The target was a RelE/ParE family toxin from a type II toxin-antitoxin system of Bacteroidota. Its site comprised a largely hydrophobic strand surface, bordered by mostly polar loops and a helical arginine.

Target sequence: MATRKVVWSPRASKELKAILEFYILRNGNKRYSKKVLNSVEKLMTTIASNNHIGRPTSNDRTRVVTHDVFLIFYEISEDEINILSFWDNRQNPDNSITKVDP

Starting binder, an 83-residue helical minibinder: NEEKLMILEAMLIQAEELAANPENKKKVKERIKNSAKHLESWLKDVPKKYQKELRKLIKKMKKGDKDALKAVKEAVEVYKKMQ

Computed backbone of the complex, before any changes:
């Protein structure tokens, strides 16, 4: 049984946080963002035990799993699942994954 | 361009997974329209020789009819050529 540890990159962590905060502000409460966070946590558990559940991309190392409106990009290393980016298809292009992250 | 190709591929996967259930037709249309907005925002960074083709595909994606998903697939192929 080879369950890999899930490690979030600084970029992915910042992106998820920004997404959750966006919906808290828009909705005026935490309800949806809590639901999203809970579902993401369950998804991480699934990826940790079923490492190839996502689909391959043109990059040999990067896989993507879709989750509602969200896209989660990850790679599999020897001992880890590395969460590289967390992206929201609904948000404006100005909040896109292509922006330079400090 | 490699990162944008990965994002575009992911948007195609998302749309295809939703489209597998006909009840999601409205959601598929919305996802593809959003994808078109993202692709449109990237046009200024695309080499000129590909921009005309991508503008045609973006128009089909925004229309959201039966050809919209195919247009996303074609946009992925254009980005692969750019590599």
């Amino acid at each position: 049984m080879a369950t890999r540890k899930v490690v979030w990159s600084p970029r992915a962590s910042k992106e998820l946080k920004a997404i959750l905060e966006f919906y808290i502000l828009r909705n005026g409460n935490k309800r949806y963002s809590k639901k999203v966070l809970n579902s993401v946590e369950k998804l991480m558990t699934t990826i940790a035990s079923n490492n190839h559940i996502g689909r391959p991309t043109s990059n040999d190392r990067t896989r993507v799993v879709t989750h509602d409106v969200f896209l989660i990009f990850y790679e599999i290393s020897e001992d880890e699942i590395n969460i590289l980016s967390f992206w929201d298809n609904r948000q404006n292009p100005d909040n896109s994954i292509t922006k330079v992250d400090p | 361009n490699e990162e944008k190709l990965m994002i575009l591929e992911a948007m195609l996967i998302q749309a295809e997974e939703l489209a597998a259930n006909p009840e999601n037709k409205k959601k598929v249309k919305e996802r593809i329209k959003n994808s078109a907005k993202h692709l449109e925002s990237w046009l200024k960074d695309v080499p000129k020789k590909y921009q005309k083709e991508l503008r045609k595909l973006i128009k089909k994606m925004k229309k959201g009819d039966k050809d919209a998903l195919k247009a996303v697939k074609e946009a992925v192929e254009v980005y692969k050529k750019m590599q």

All structures and outcomes described here were computed, and none was verified by measurement. Each candidate was made from the template, the best design up to that point, and its changes were carried forward only where stated.

Carrying N to T at position 34 and S to W at position 41, the binder was predicted to be greatly impaired relative to the template. In helix 2, N34 had hydrogen-bonded to target N89, whereas S41 had no stable contact. The candidate could not be placed reliably on the target, and neither change could be blamed individually.

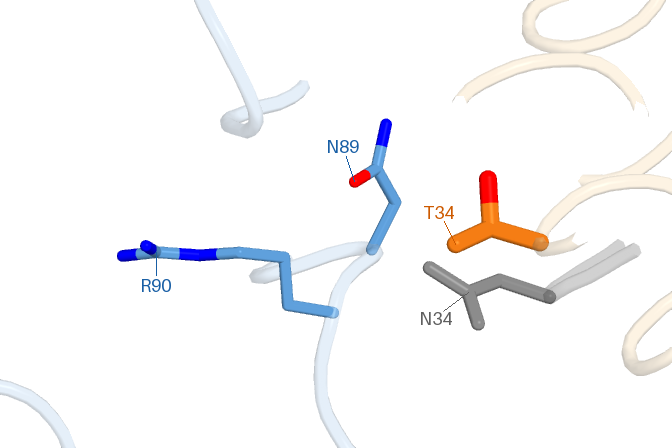
N to T at position 34 is shown near target N89 and R90, with the old side chain gray, the new one orange and target residues blue. In every panel, a dashed line is a polar contact in that particular model; the text goes by what most predictions agree on, which may be fewer bonds.

With M to Q at position 11, the candidate likely ranked far below the template as a binder. M11, in helix 1, had rested against target W87. No dependable binding arrangement emerged, plausibly because a polar amide was a poor substitute for methionine beside the indole ring.

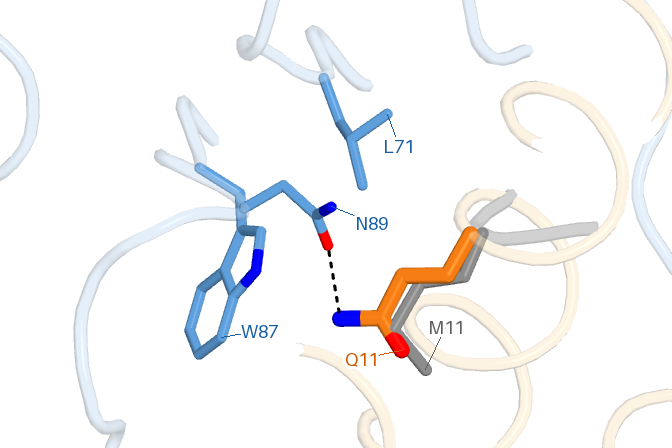
M to Q at position 11 is shown with target L71, W87 and N89.

With A to G at position 10, the modelled binder appeared to bind more tightly, and it became the template. A10, in helix 1, had packed against target V64, L71 and F73; glycine only grazed this surface. Binder M6 gained contact with target F73, while contacts with target N59, I97 and T98 lapsed. Removing the methyl group may have let the helix settle differently against the strands.

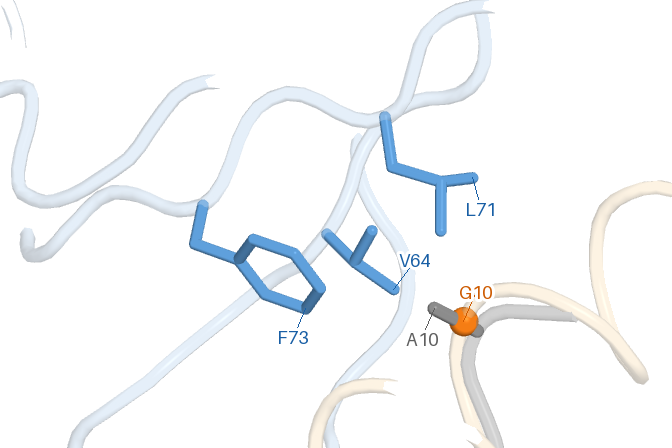
A to G at position 10 is shown with target V64, L71 and F73.

For this binder, K to R at position 80 was predicted to be roughly neutral. Both basic side chains merely brushed target S58 from helix 4. The hydrogen bond from binder N34 to target N89 disappeared without evident cost.

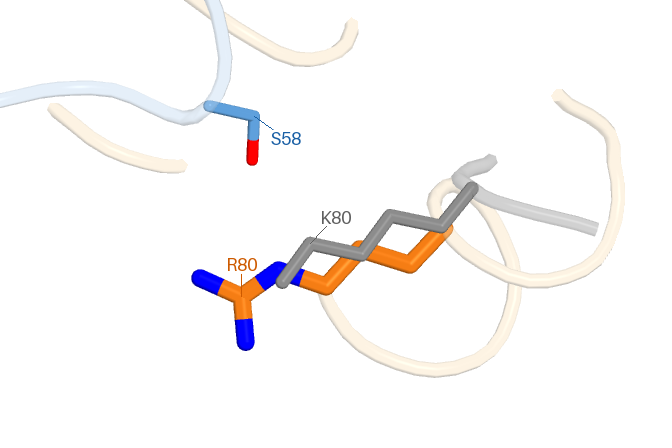
K to R at position 80 is shown with target S58.

When M to Y at position 6 and I to F at position 7 were introduced, predicted affinity fell. Y6 kept methionine's contacts with target T62 and F73 and added T57, while F7 kept target W87 and added F73. Binder S35, however, lost its hydrogen bond to target N89. The bulkier rings on helix 1 may together have shifted the interface.

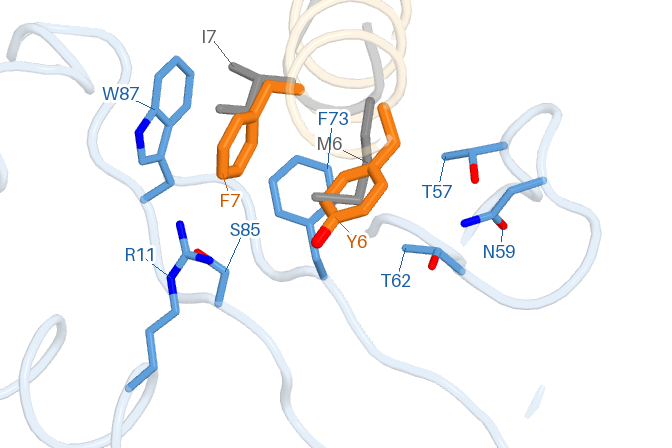
M to Y at position 6 and I to F at position 7 are shown with target T57, T62, F73 and W87.

Together, E to K at position 2 and I to L at position 7 were a predicted gain for binding, and both entered the template. E2 had skimmed target N59, and K2 had no stable partner. L7 retained target W87 and also reached F73, suggesting that leucine's branching suited this aromatic patch, although its effect was not isolated. Binder K37 gained contact with target P93, and binder N34 lost its hydrogen bond.

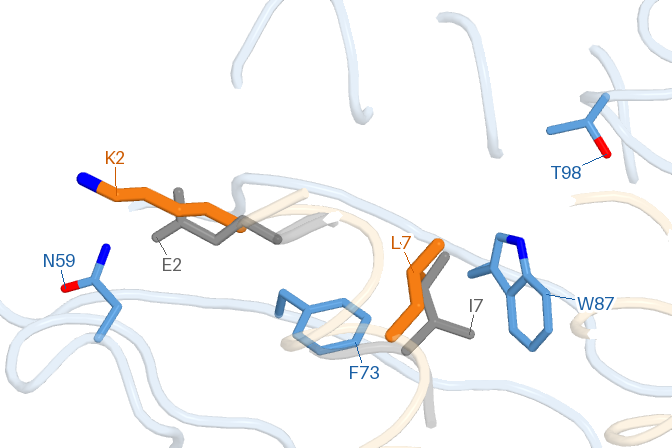
E to K at position 2 and I to L at position 7 are shown with target N59, F73 and W87.

Carrying Q to L at position 14, the binder was computed to be impaired relative to the template. From helix 1, Q14 had hydrogen-bonded to the backbone of target D68 and V69. Leucine preserved packing against target T66 and L71 and reached N89, but could not form those bonds, which probably explained the decline. The salt bridge from binder R31 to target D68 also vanished.

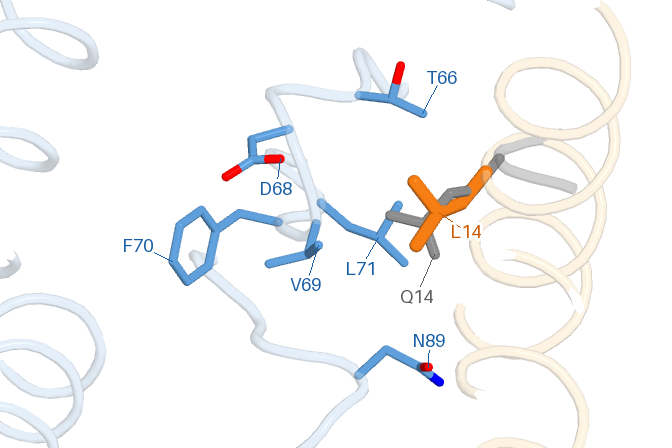
Q to L at position 14 is shown with target T66, D68, V69 and L71.

With E to G at position 30, the candidate likely ranked alongside the template as a binder. Neither residue made steady contact with the target from this helix 2 position. Binder K37 parted from target P93 with no apparent penalty.

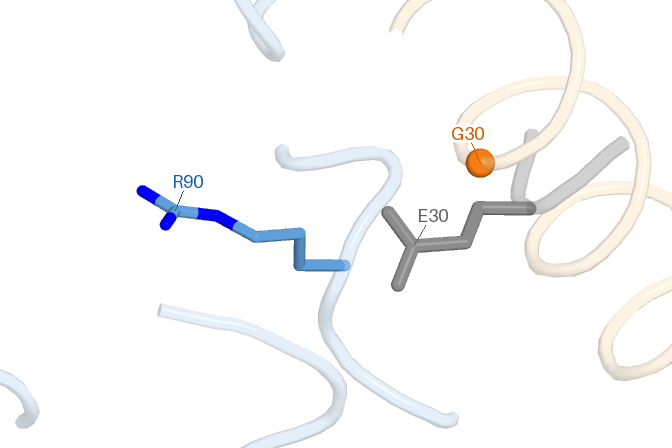
E to G at position 30 is shown with target R90.

With E to S at position 9, the modelled binder appeared to bind less tightly. E9, in helix 1, had lain against target T57 and S58, hydrogen-bonding to both the backbone and side chain of S58. Serine kept only the T57 contact and the backbone bond, presumably for lack of reach. Gains elsewhere, including a salt bridge from binder E17 to target R55, did not compensate.

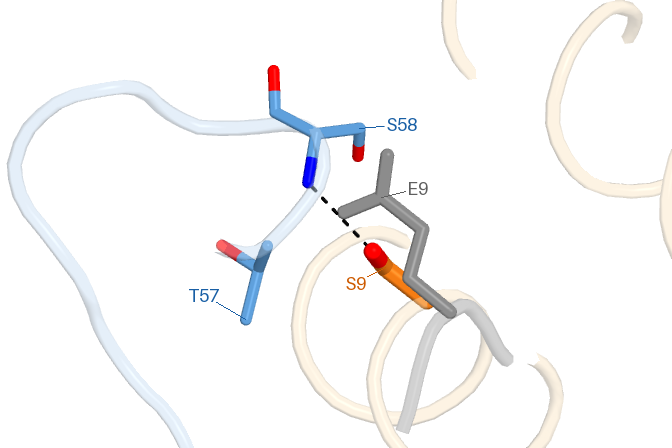
E to S at position 9 is shown with target T57 and S58.

For this binder, H to I at position 38 was predicted to hinder binding. H38, in helix 2, had contacted target W87 and P93 and hydrogen-bonded to the N89 backbone; isoleucine retained only P93. Binder R31 also lost its salt bridge, and binder S35 its hydrogen bond. A flat, polar ring seemed better suited to this junction of aromatic surface and exposed backbone.

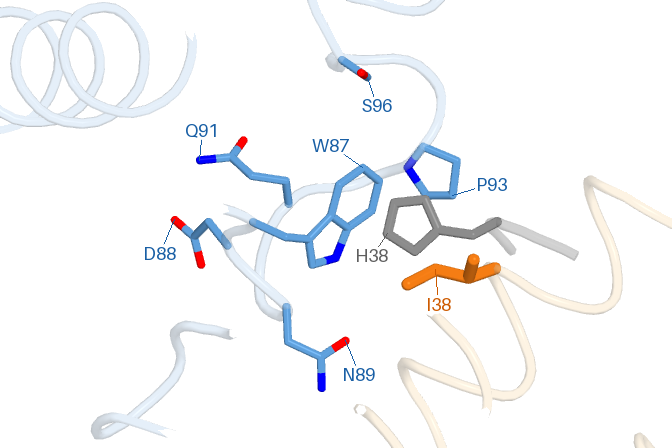
H to I at position 38 is shown with target W87, N89 and P93.

When K to M at position 44 was introduced, predicted affinity roughly held. Neither side chain engaged the target steadily from helix 2, so the added hydrophobicity apparently found no partner. Contact between binder K37 and target P93 again lapsed.

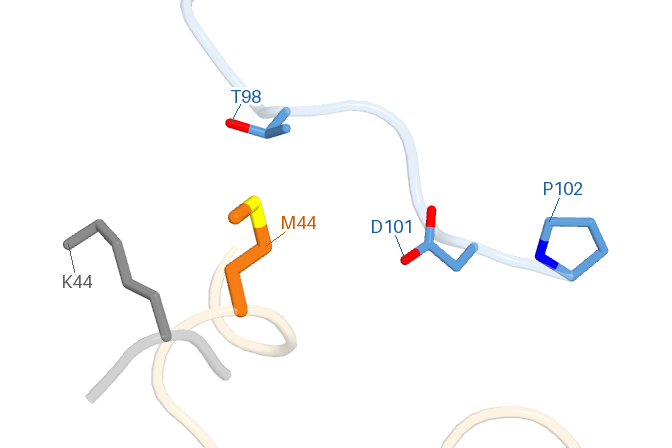
K to M at position 44 is shown with target T98, D101 and P102.

R to V at position 31 was a predicted gain for binding and was kept in the template. R31, in helix 2, had paired with target D68 and touched V69. Valine instead packed against target N89 and hydrogen-bonded to it through the binder backbone. Binder K27 took over the D68 salt bridge, and binder Q14 gained packing against V69. The shorter side chain may have allowed a closer fit to these loops.

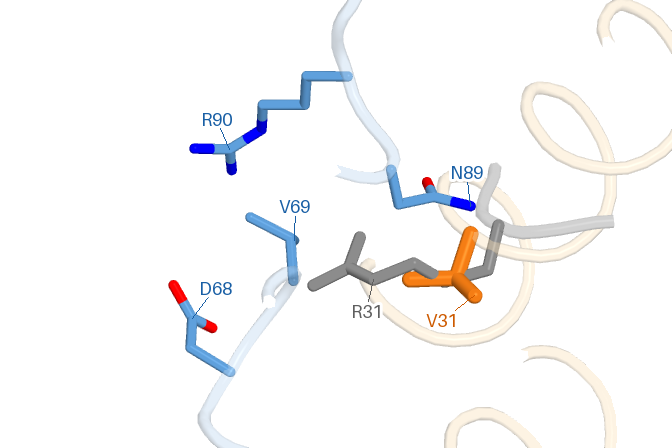
R to V at position 31 is shown with target D68, V69 and N89.

Carrying L to A at position 7, the binder was predicted to be severely impaired relative to the template. Leucine had packed against target F73 and W87, whereas alanine scarcely reached target L71 and F73 and lost W87. A methyl group was probably too small to cover the aromatic patch.

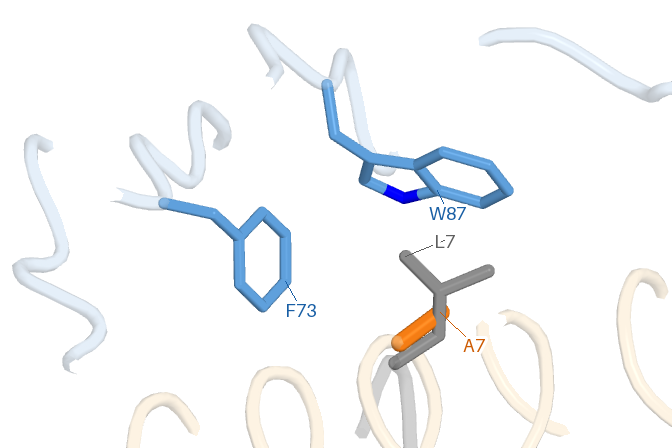
L to A at position 7 is shown with target F73 and W87.

With E to Y at position 16, the candidate likely ranked level with the template as a binder. E16 had made only glancing contact with target R55, and tyrosine found no stable partner, consistent with a peripheral position on helix 1.

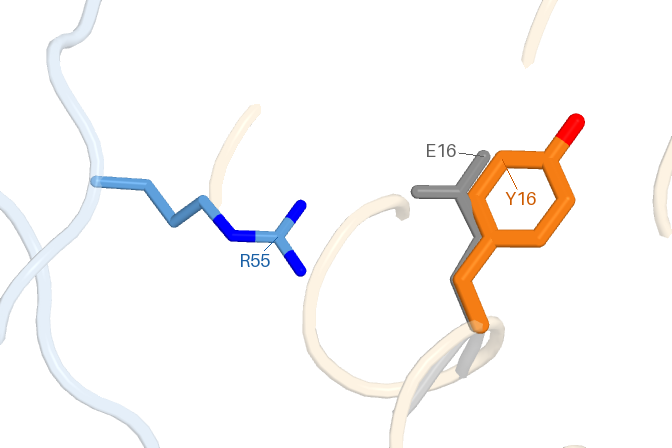
E to Y at position 16 is shown with target R55.

With Q to F at position 14, the modelled binder appeared to bind far less tightly. In this template, Q14 hydrogen-bonded to the backbone of target D68, V69 and F70. Phenylalanine extended the packing to target D68 and N89 but made none of those bonds, and binder L5, M6 and K27 lost contacts. As with leucine, extra nonpolar contact seemed unable to replace the amide.

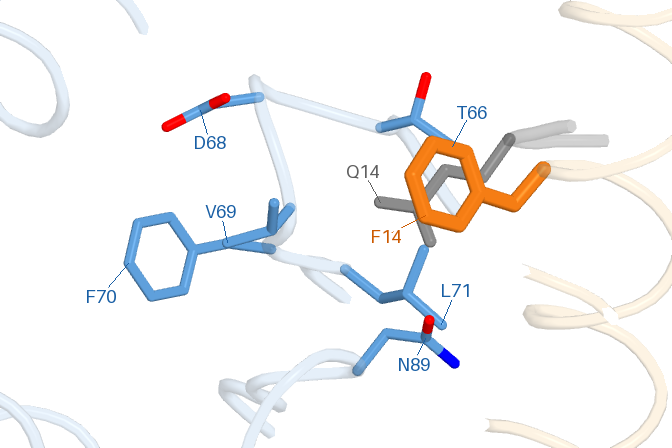
Q to F at position 14 is shown with target D68, V69, F70 and N89.

For this binder, I to W at position 13 with Q to Y at position 14 was predicted to hinder binding greatly. W13 kept isoleucine's contact with target R55 and added V64. Y14 still bonded to the target D68 backbone, but lost the bonds to V69 and F70 and the packing against L71. A salt bridge from binder E30 to target R90 also disappeared. The result fitted a preference for glutamine, although tryptophan may have contributed.

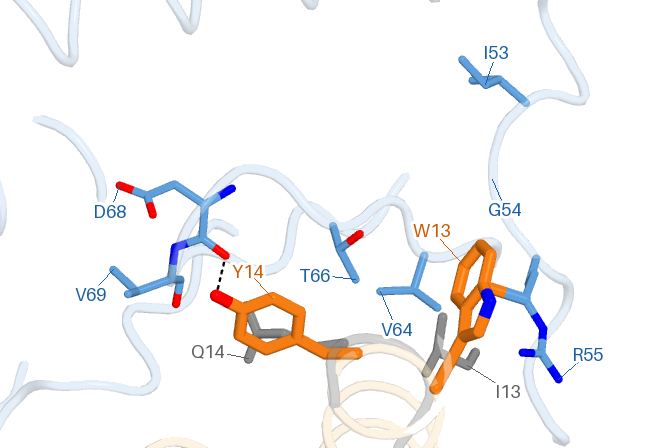
I to W at position 13 and Q to Y at position 14 are shown with target R55, V64, D68 and V69.

When V to G at position 31 and S to T at position 35 were introduced, predicted affinity fell. G31 kept the backbone hydrogen bond to target N89 but lost valine's packing, and T35 lacked serine's hydrogen bond to the same residue. Binder M11 and H38 gained N89 contacts, while binder E30 lost its salt bridge. Either change could have worsened the fit, and glycine may also have loosened helix 2.

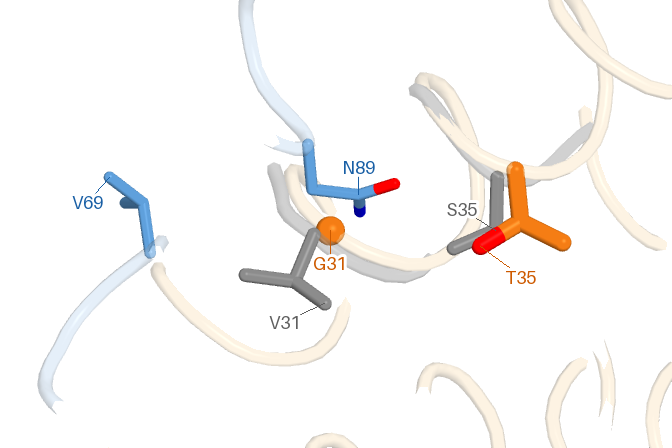
V to G at position 31 and S to T at position 35 are shown with target V69 and N89.

The best design combined E to K at position 2, I to L at position 7, A to G at position 10 and R to V at position 31. It was predicted to bind far better than the starting design, and its interface was modelled with confidence.

Final sequence: NKEKLMLLEGMLIQAEELAANPENKKKVKEVIKNSAKHLESWLKDVPKKYQKELRKLIKKMKKGDKDALKAVKEAVEVYKKMQ

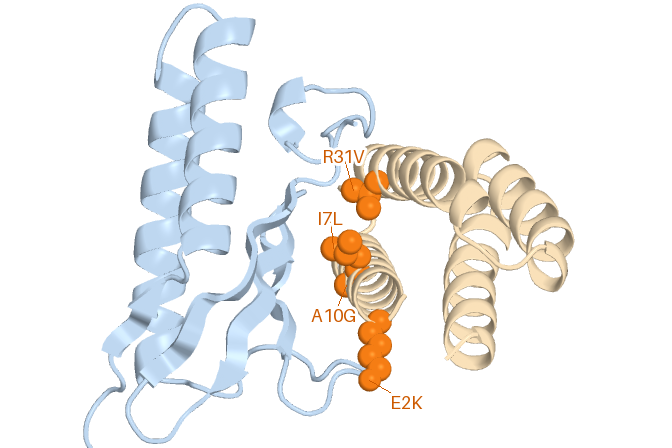
The final complex is shown with the target pale blue, the binder pale orange and side chains differing from the start as orange spheres.

Overall, the predictions favored a closely fitted nonpolar face on binder helix 1: leucine at position 7 against target F73 and W87, methionines at positions 6 and 11, and glycine at position 10. Around it, they favored hydrogen bonds to the target's loops, from binder E9 to target S58, binder Q14 to the backbone of target D68 through F70, and binder H38 to target N89. Compact valine at position 31 also suited N89, with binder K27 supplying the charge for target D68. Changes at positions 16, 30, 44 and 80 mattered little. The predictions disfavored shortening residue 7 or 9, placing an amide at position 11, introducing aromatic rings at both positions 6 and 7, and trading the hydrogen bonds of Q14 or H38 for nonpolar side chains.